The target, a bacterial response regulator sequence: MRRISILIAEDEEELADLLAIHLEKEGYDVIKVHDGQEALHVIQAQSIDLIILDIMMPKMDGYEVTRQVRAQYNMPIIFLSAKTSDFDKVHGLV

The starting design, a 65-residue minibinder: MLRRLFEKAGSLRRSRLFAERERRMKRGERPFYTPEQARLAARVAEVLERLGRIIERAYEEELRQ

Folding the sequences together gives this model.
């Protein structure tokens, strides 16, 4: 049986832990990373079915992470943002 | 603590699936995600929404102390 793997890219550790707990209750395997570079390494190293991506992380531009992922992968990406304007910036990545 | 989590709770409730904001302006193109991927995204979005509400309620309760 293959389990669904979800990657959480979130620099706030307490939030990442809560997300992981709640997603694990749904039966998912969860991998947590705290910057975009680490996220890219994990995606290239193992099968990831969905990414939760905080585009406000201080070290990595979430738009750049998305662009690099989409060069080779099509798994769903769910963005977290504190403001609607951040989602508008992601829309412009096309 | 709860304050930093509360500041992030809105992000959980306003989470957005990428393809909805991509080059969807092309008329007649097929869905960006497979049905299976779309179902997974929807279930995860529900989890995010629920967690956001839990955090908000916990913080509001703390302020009433």
């Amino acid at each position: 049986m293959r389990r669904i793997s979800i990657l959480i890219a979130e620099d706030e550790e307490e939030l990442a832990d809560l997300l992981a707990i709640h997603l694990e209750k749904e039966g998912y395997d969860v991998i947590k990373v705290h910057d975009g570079q680490e996220a890219l390494h994990v995606i290239q190293a193992q099968s990831i079915d969905l990414i939760i991506l905080d585009i406000m992380m201080p070290k990595m531009d979430g738009y750049e992470v998305t662009r690099q992922v989409r060069a080779q992968y099509n798994m769903p990406i769910i963005f977290l943002s504190a403001k609607t304007s951040d989602f508008d910036k992601v829309h412009g990545l096309v | 603590m709860l304050r930093r989590l509360f500041e992030k709770a809105g992000s959980l409730r306003r989470s957005r699936l990428f393809a909805e904001r991509e080059r969807r302006m092309k008329r007649g193109e097929r869905p960006f995600y497979t049905p299976e991927q779309a179902r997974l995204a929807a279930r995860v979005a529900e989890v995010l929404e629920r967690l956001g509400r839990i955090i908000e309620r916990a913080y509001e309760e703390e302020l009433r102390q």

The site combined exposed strands of the target, bearing Leu50, Ile52 and the stretch from Ile77 to Leu80, with a helix running past Leu15, Leu18, His22 and Glu26. The target's Glu10, Glu12 and Asp54 formed an acidic patch, while its Arg70 and Pro76 lay elsewhere along the rim. The binder met this surface mainly with its first and third helices and two loops.

All structures and binding changes described here were computed, not measured. Each trial made replacements in the incumbent, the best design up to that point.

## Trial 1: positions 12, 16 and 18

Following Leu12→Asn, Arg16→Lys and Phe18→Tyr, predicted affinity decreased relative to the incumbent. The binder's Leu12 had rested against the target's Leu15 and Leu80, while loop residues Arg16 and Phe18 had made backbone hydrogen bonds to the target's Phe79 and Ile77. Asn12 and Lys16 found no lasting partners, and Tyr18 instead hydrogen-bonded to the target's His91. The whole binder shifted, obscuring which replacement was responsible.

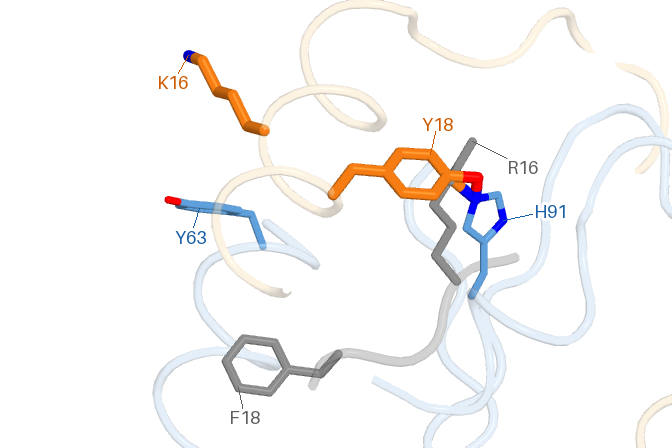
Phe18→Tyr and Arg16→Lys near the target's Tyr63 and His91, with the old binder laid onto the new pose, old side chains gray, new ones orange and target residues blue. Dashes in these pictures mark polar contacts in a single prediction; the description keeps to bonds found in a majority of the models.

## Trial 2: positions 33, 40 and 47

Tyr33→Phe, Leu40→Lys and Val47→Leu seemed, in the model, to hurt binding severely. Without a hydroxyl, Phe33 lost the hydrogen bond to the target's Arg70, though it stayed against Pro76. In the third helix, Leu40 had nestled among the target's Ile4, Tyr28, Asp49 and Leu50; Lys40 reached only Ile4, a charged tip probably being ill suited to this largely nonpolar patch. Leu47 kept the target's Glu26 but lost His22 and Leu23.

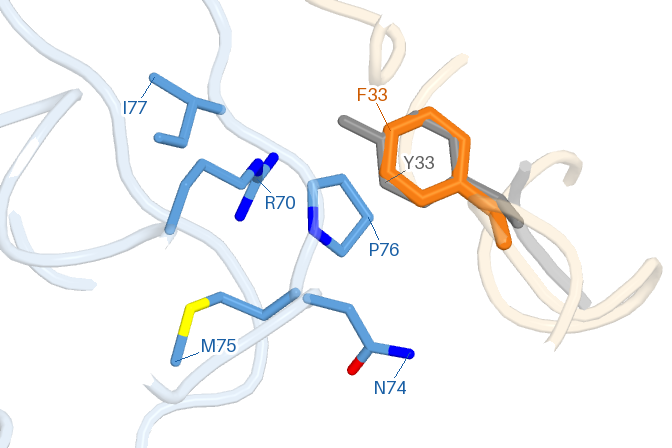
Tyr33→Phe beside the target's Arg70 and Pro76.

## Trial 3: positions 33, 40 and 51

The complex bearing Tyr33→Phe, Leu40→Ser and Leu51→Tyr was predicted to be far looser than the incumbent's. The bond to the target's Arg70 vanished again, and the short, polar Ser40 only grazed the patch that leucine had filled. Tyr51 retained the target's Leu18 and His22 but lost Leu19. Positions 33 and 40 had again changed together, so their effects could not be separated.

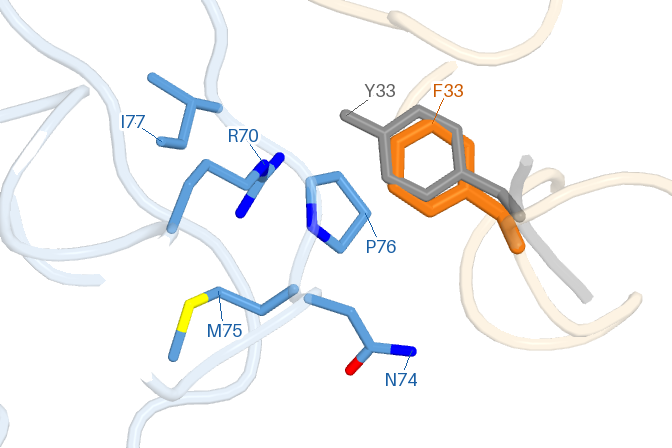
Tyr33→Phe with the target's Arg70, Asn74 and Pro76.

## Trial 4: positions 11, 16 and 22

Modeling suggested that, upon Ser11→Ala, Arg16→Val and Glu22→Asp, the binder retained its affinity. Ala11 lay against the target's Leu80 and Ser81, as serine had. Val16 preserved both the backbone bond to the target's Phe79 and the contact with Phe87, suggesting that arginine's charge was dispensable. Binder position 22 had no lasting contact with either side chain.

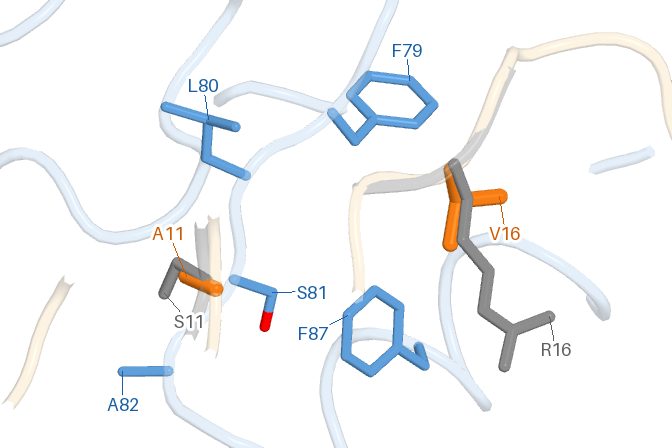
Arg16→Val and Ser11→Ala near the target's Phe79, Leu80, Ser81 and Phe87.

## Trial 5: positions 4, 12 and 16

Arg4→Tyr, Leu12→Phe and Arg16→Ile weakened predicted affinity. Tyr4 forfeited the salt bridge to the target's Glu12, and Phe12 kept the target's Leu80 but not Leu15. Ile16 touched the target's Phe87 and Val90 yet lacked the backbone bond to Phe79. Since valine had kept that bond, side-chain branching alone did not explain its loss.

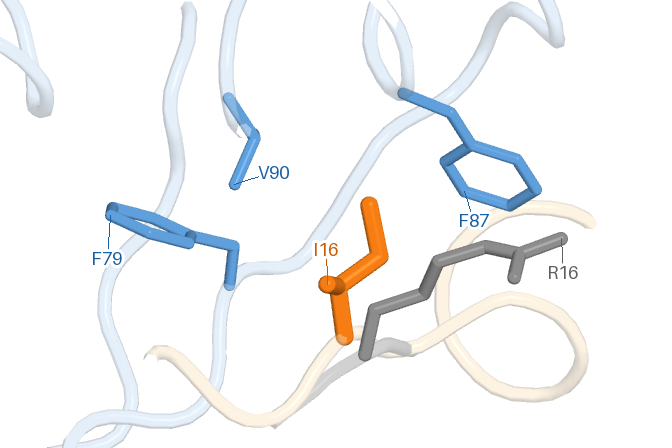
Arg16→Ile beside the target's Phe79, Phe87 and Val90.

## Trial 6: positions 21, 43 and 55

After Arg21→Asn, Arg43→Lys and Ile55→Tyr, computed affinity fell below the incumbent's. Asn21, in the second helix, lost arginine's contact with the target's His91. Lys43 gained a salt bridge to the target's Glu26, and Tyr55 settled against Leu18, which isoleucine had only brushed. These gains may have been outweighed by losses elsewhere, including the salt bridge from the binder's Lys8 to the target's Asp11.

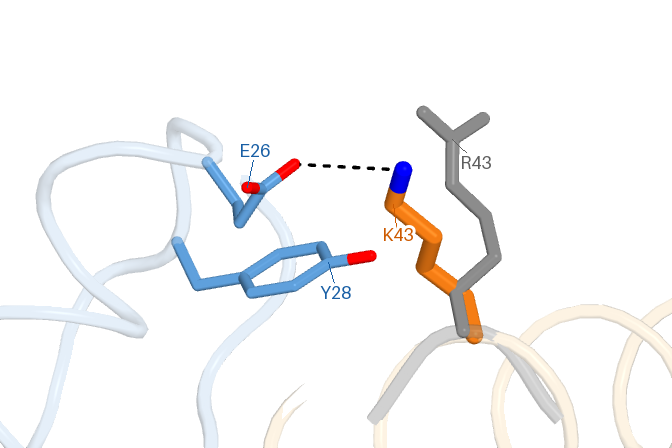
Arg43→Lys near the target's Glu26 and Tyr28.

## Trial 7: positions 15 and 18

Ser15→Ala with Phe18→Leu appeared neutral for predicted binding. Ala15, like serine, merely skimmed the target's strand. Leu18 kept the backbone bond to the target's Ile77 and stayed against Arg70 and Phe79, exchanging Thr66 and Val90 for His91. A sizable hydrophobic side chain apparently sufficed here, even without a ring.

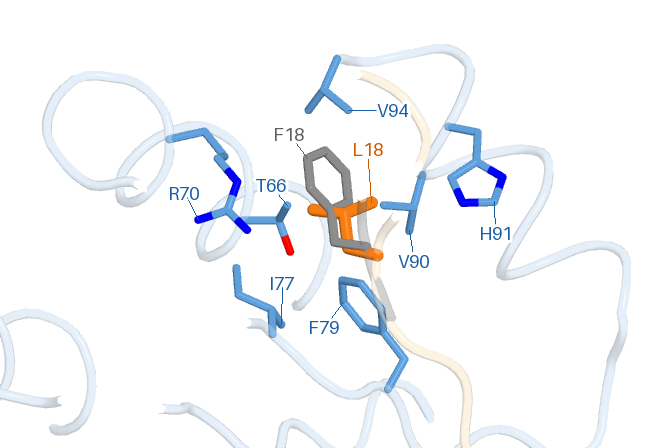
Phe18→Leu among the target's Arg70, Ile77, Phe79 and His91.

## Trial 8: positions 8 and 55

With Lys8→Arg and Ile55→Val, the modeled complex was likely about as tight as the incumbent's. Arg8 lost the target's Asp11 but maintained salt bridges to Glu10 and Asp54 and contact with Leu15, so either long cation seemed to suit the acidic patch. Binder position 55 remained marginal to the interface.

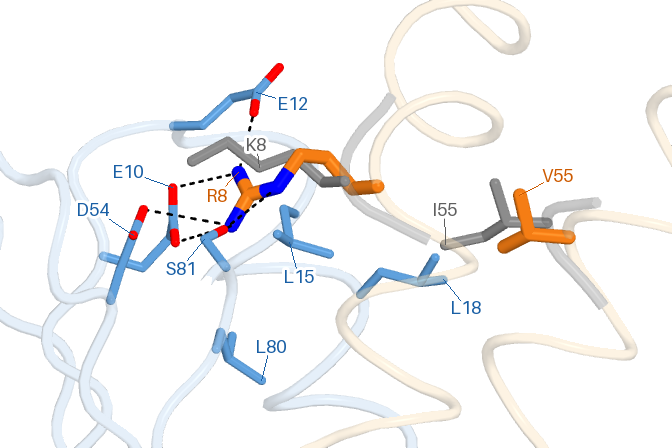
Lys8→Arg and Ile55→Val with the target's Glu10, Leu15, Leu18 and Asp54.

## Trial 9: positions 8, 11 and 54

Upon Lys8→Arg, Ser11→Ala and Ile54→Glu, the binder gained affinity in the model, and this design became the incumbent. Arg8 bridged the target's Glu10, Glu12 and Asp54, while Ala11 stayed against Leu80. The binder's Glu54 hydrogen-bonded to the target's His22, which isoleucine had scarcely reached. The other two replacements had each appeared in a neutral trial, pointing toward Glu54, although a combined effect remained possible.

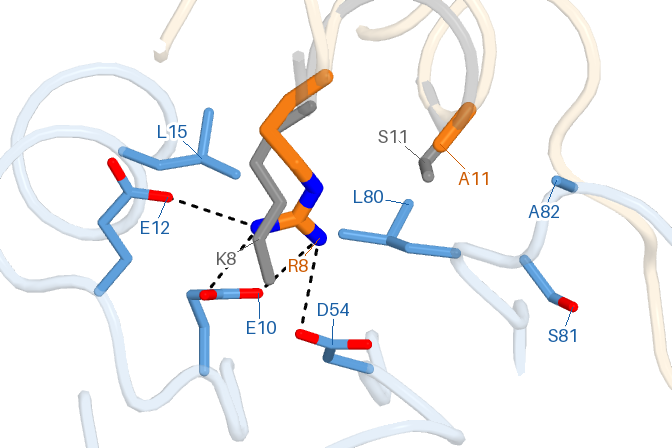
Lys8→Arg and Ser11→Ala near the target's Glu10, Glu12, Asp54 and Leu80.

## Trial 10: positions 33 and 50

Tyr33→Lys and Arg50→Ala lowered expected affinity relative to the new incumbent. Lys33 still touched the target's Pro76 but put a positive charge beside Arg70, where tyrosine had made a hydrogen bond. The binder's neighboring Phe32 also lost that arginine. Ala50 gave up a salt bridge to the target's Glu26, so both replacements plausibly cost electrostatic complementarity.

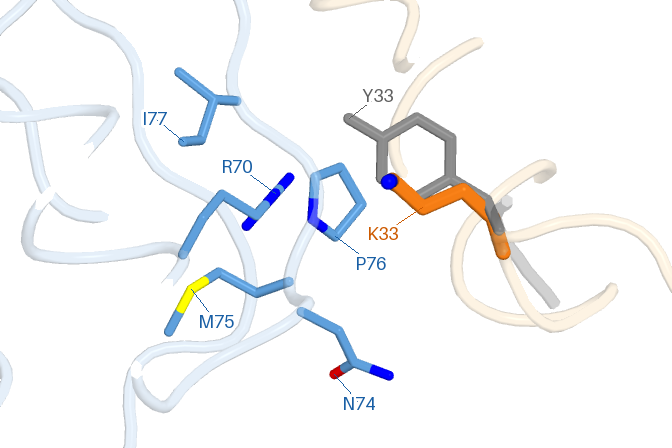
Tyr33→Lys beside the target's Arg70 and Pro76.

## Trial 11: positions 21 and 47

Predicted affinity increased following Arg21→Pro and Val47→Glu, and both were carried into the next incumbent. The changed residues' contacts did not explain the gain: Pro21 lost a contact with the target's Val94, and Glu47 kept the target's Leu23 but left His22 and lay near the like-charged Glu26. A small reseating may have helped, since the binder's Phe32, Val44 and Leu48 gained the target's Asn74, Tyr28 and Ile52, respectively, although Val44 lost Leu23.

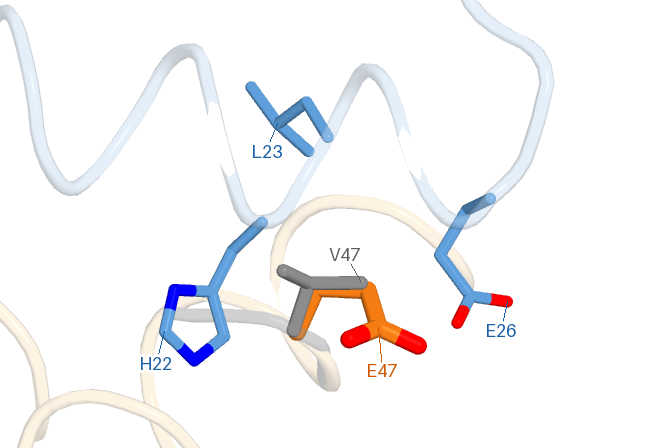
Val47→Glu with the target's His22, Leu23 and Glu26.

## Trial 12: positions 15, 17 and 18

Ser15→Ala, Leu17→Ile and Phe18→Asp seemed to impair modeled binding. Ala15 changed little, while Ile17 lost leucine's contact with the target's Pro76. Asp18 kept the backbone bond to the target's Ile77 and formed a salt bridge with Arg70, but no longer reached Thr66 or Val94. The ion pair probably could not make up for the surface that the ring had covered.

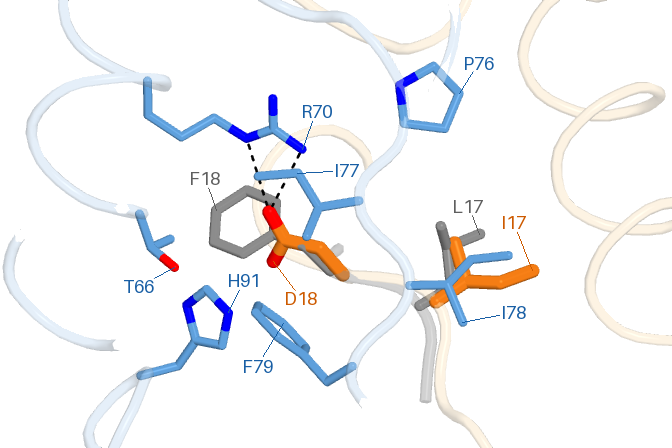
Phe18→Asp and Leu17→Ile near the target's Arg70, Pro76, Ile77 and Phe79.

## Trial 13: positions 18 and 30

The binder bearing Phe18→Asp and Arg30→Pro was predicted to form a looser complex than the incumbent. Asp18 made the same exchange of packing for a salt bridge to the target's Arg70. Binder position 30 had no persistent contact before or after, making aspartate the likelier cause, though proline could have altered its loop.

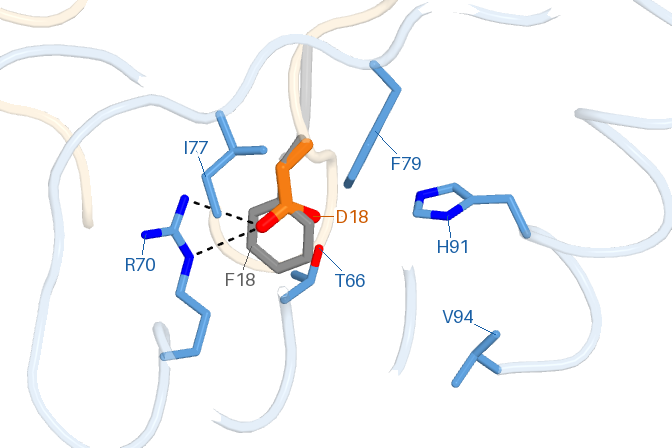
Phe18→Asp among the target's Thr66, Arg70, Phe79 and Val94.

## Trial 14: positions 17, 18 and 30

Modeling indicated that, with Leu17→Ile, Phe18→Asp and Arg30→Pro, the binder lost affinity. Ile17 again left the target's Pro76, Pro30 stayed clear of the interface, and Asp18 paired with the target's Arg70. Aspartate was the only replacement shared with both preceding trials, strengthening the inference that position 18 needed nonpolar bulk.

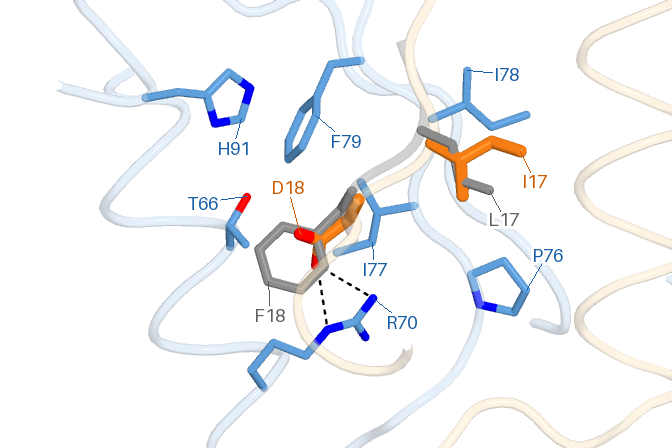
Phe18→Asp and Leu17→Ile with the target's Arg70, Pro76 and Ile78.

## Trial 15: positions 4, 23 and 40

Arg4→Leu, Arg23→Leu and Leu40→Tyr sharply weakened predicted affinity. Leu4 lost the salt bridge to the target's Glu12, while Leu23 of the binder gained contact with Val94. Tyr40 kept much of leucine's patch, traded the target's Tyr28 for Pro76 and hydrogen-bonded to the backbone of Asp49. These contacts did not account for so large a decline, though the ring may have fitted less well than leucine.

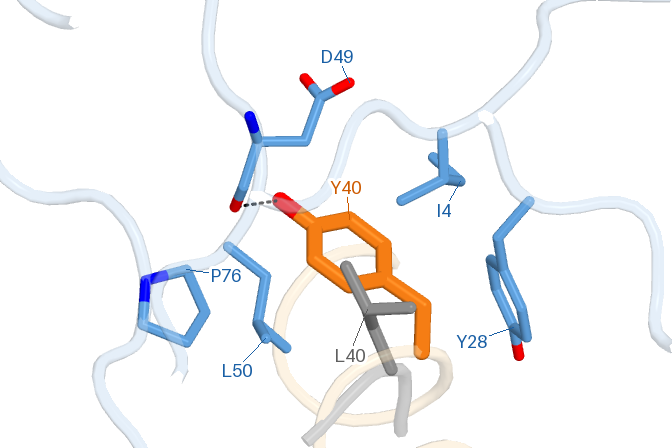
Leu40→Tyr among the target's Ile4, Tyr28, Asp49, Leu50 and Pro76.

## Trial 16: positions 8, 36 and 47

Following Arg8→Phe, Glu36→Asn and Glu47→Asn, computed affinity declined. Phe8 lay against the target's Leu15 and Leu80 but left Glu10 and Asp54 without their cation, a likely cost. The binder's nearby Leu5 also lost its contacts with the target's Glu14 and Leu15. Position 36 remained unengaged, and Asn47 removed the like charge beside the target's Glu26 but lost Leu23.

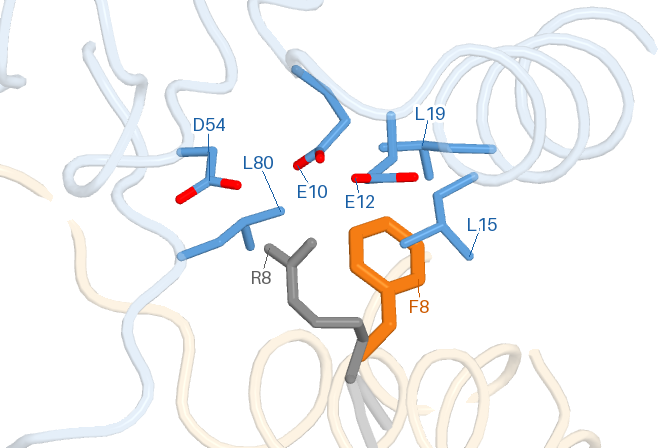
Arg8→Phe near the target's Glu10, Leu15, Asp54 and Leu80.

## Trial 17: positions 5 and 33

Leu5→Val with Tyr33→Asp appeared very damaging to predicted binding. The shorter Val5 lost leucine's hold on the target's Glu14 and Leu15. Despite its opposite charge, Asp33 did not pair with the target's Arg70; it hydrogen-bonded to Asn74 and left Pro76. The binder's Phe18 and Phe32 also lost that arginine, and a new salt bridge to it from the binder's Glu20 apparently did not compensate.

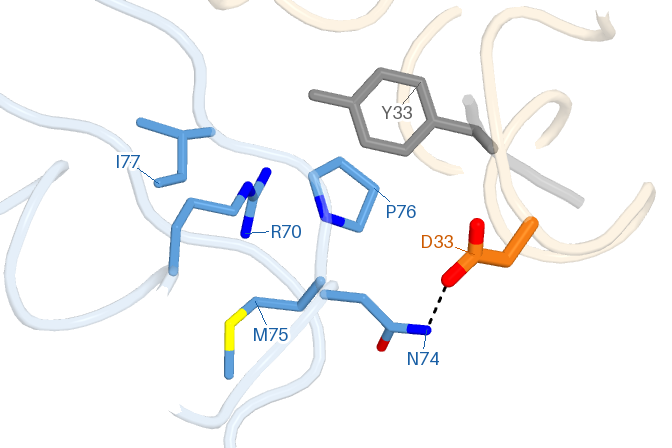
Tyr33→Asp beside the target's Arg70, Asn74 and Pro76.

## What the target asked of a binder

The best design came from trial 11 and carried Lys8→Arg, Ser11→Ala, Arg21→Pro, Val47→Glu and Ile54→Glu. It was predicted to bind better than the starting design, with a confidently modeled interface.

Its sequence: MLRRLFERAGALRRSRLFAEPERRMKRGERPFYTPEQARLAARVAEELERLGREIERAYEEELRQ

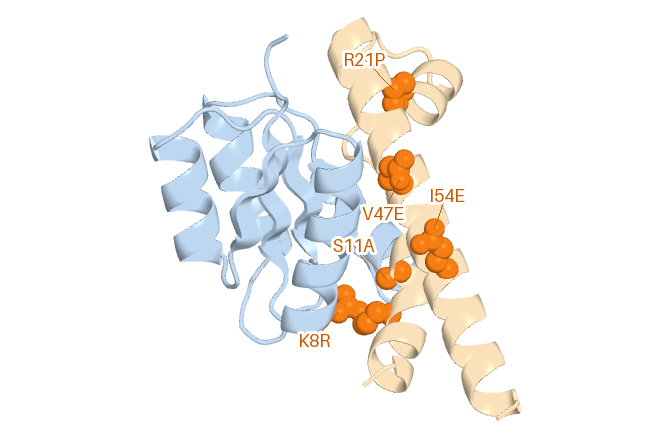
The final complex, with the target pale blue, the binder pale orange and side chains that differ from the start as orange spheres.

Because replacements always came in groups, preferences at single positions remained inferences. In the first helix, the predictions favored Arg4 and either arginine or lysine at position 8 facing the target's acidic patch, with leucines at 5 and 12 against its Leu15 and Leu80. In the loops, they favored backbone pairing with the target's Ile77 and Phe79, arginine or valine at 16, and phenylalanine or leucine at 18. Tyrosine suited position 33, probably because it could both cover the target's Pro76 and hydrogen-bond to Arg70.

In the third helix, the predictions favored retaining Leu40, whose every replacement accompanied a large decline, within an aliphatic face that included Val44 and Leu51. Glutamates at 47 and 54 accompanied the gains, but their roles were uncertain, and the bond from Glu54 to the target's His22 was not evident in the final model. The chief things to avoid, by these predictions, were stripping cations from the acidic patch, losing the loop's backbone pairing, and trading well-fitted nonpolar surface for charge, even where a new salt bridge formed.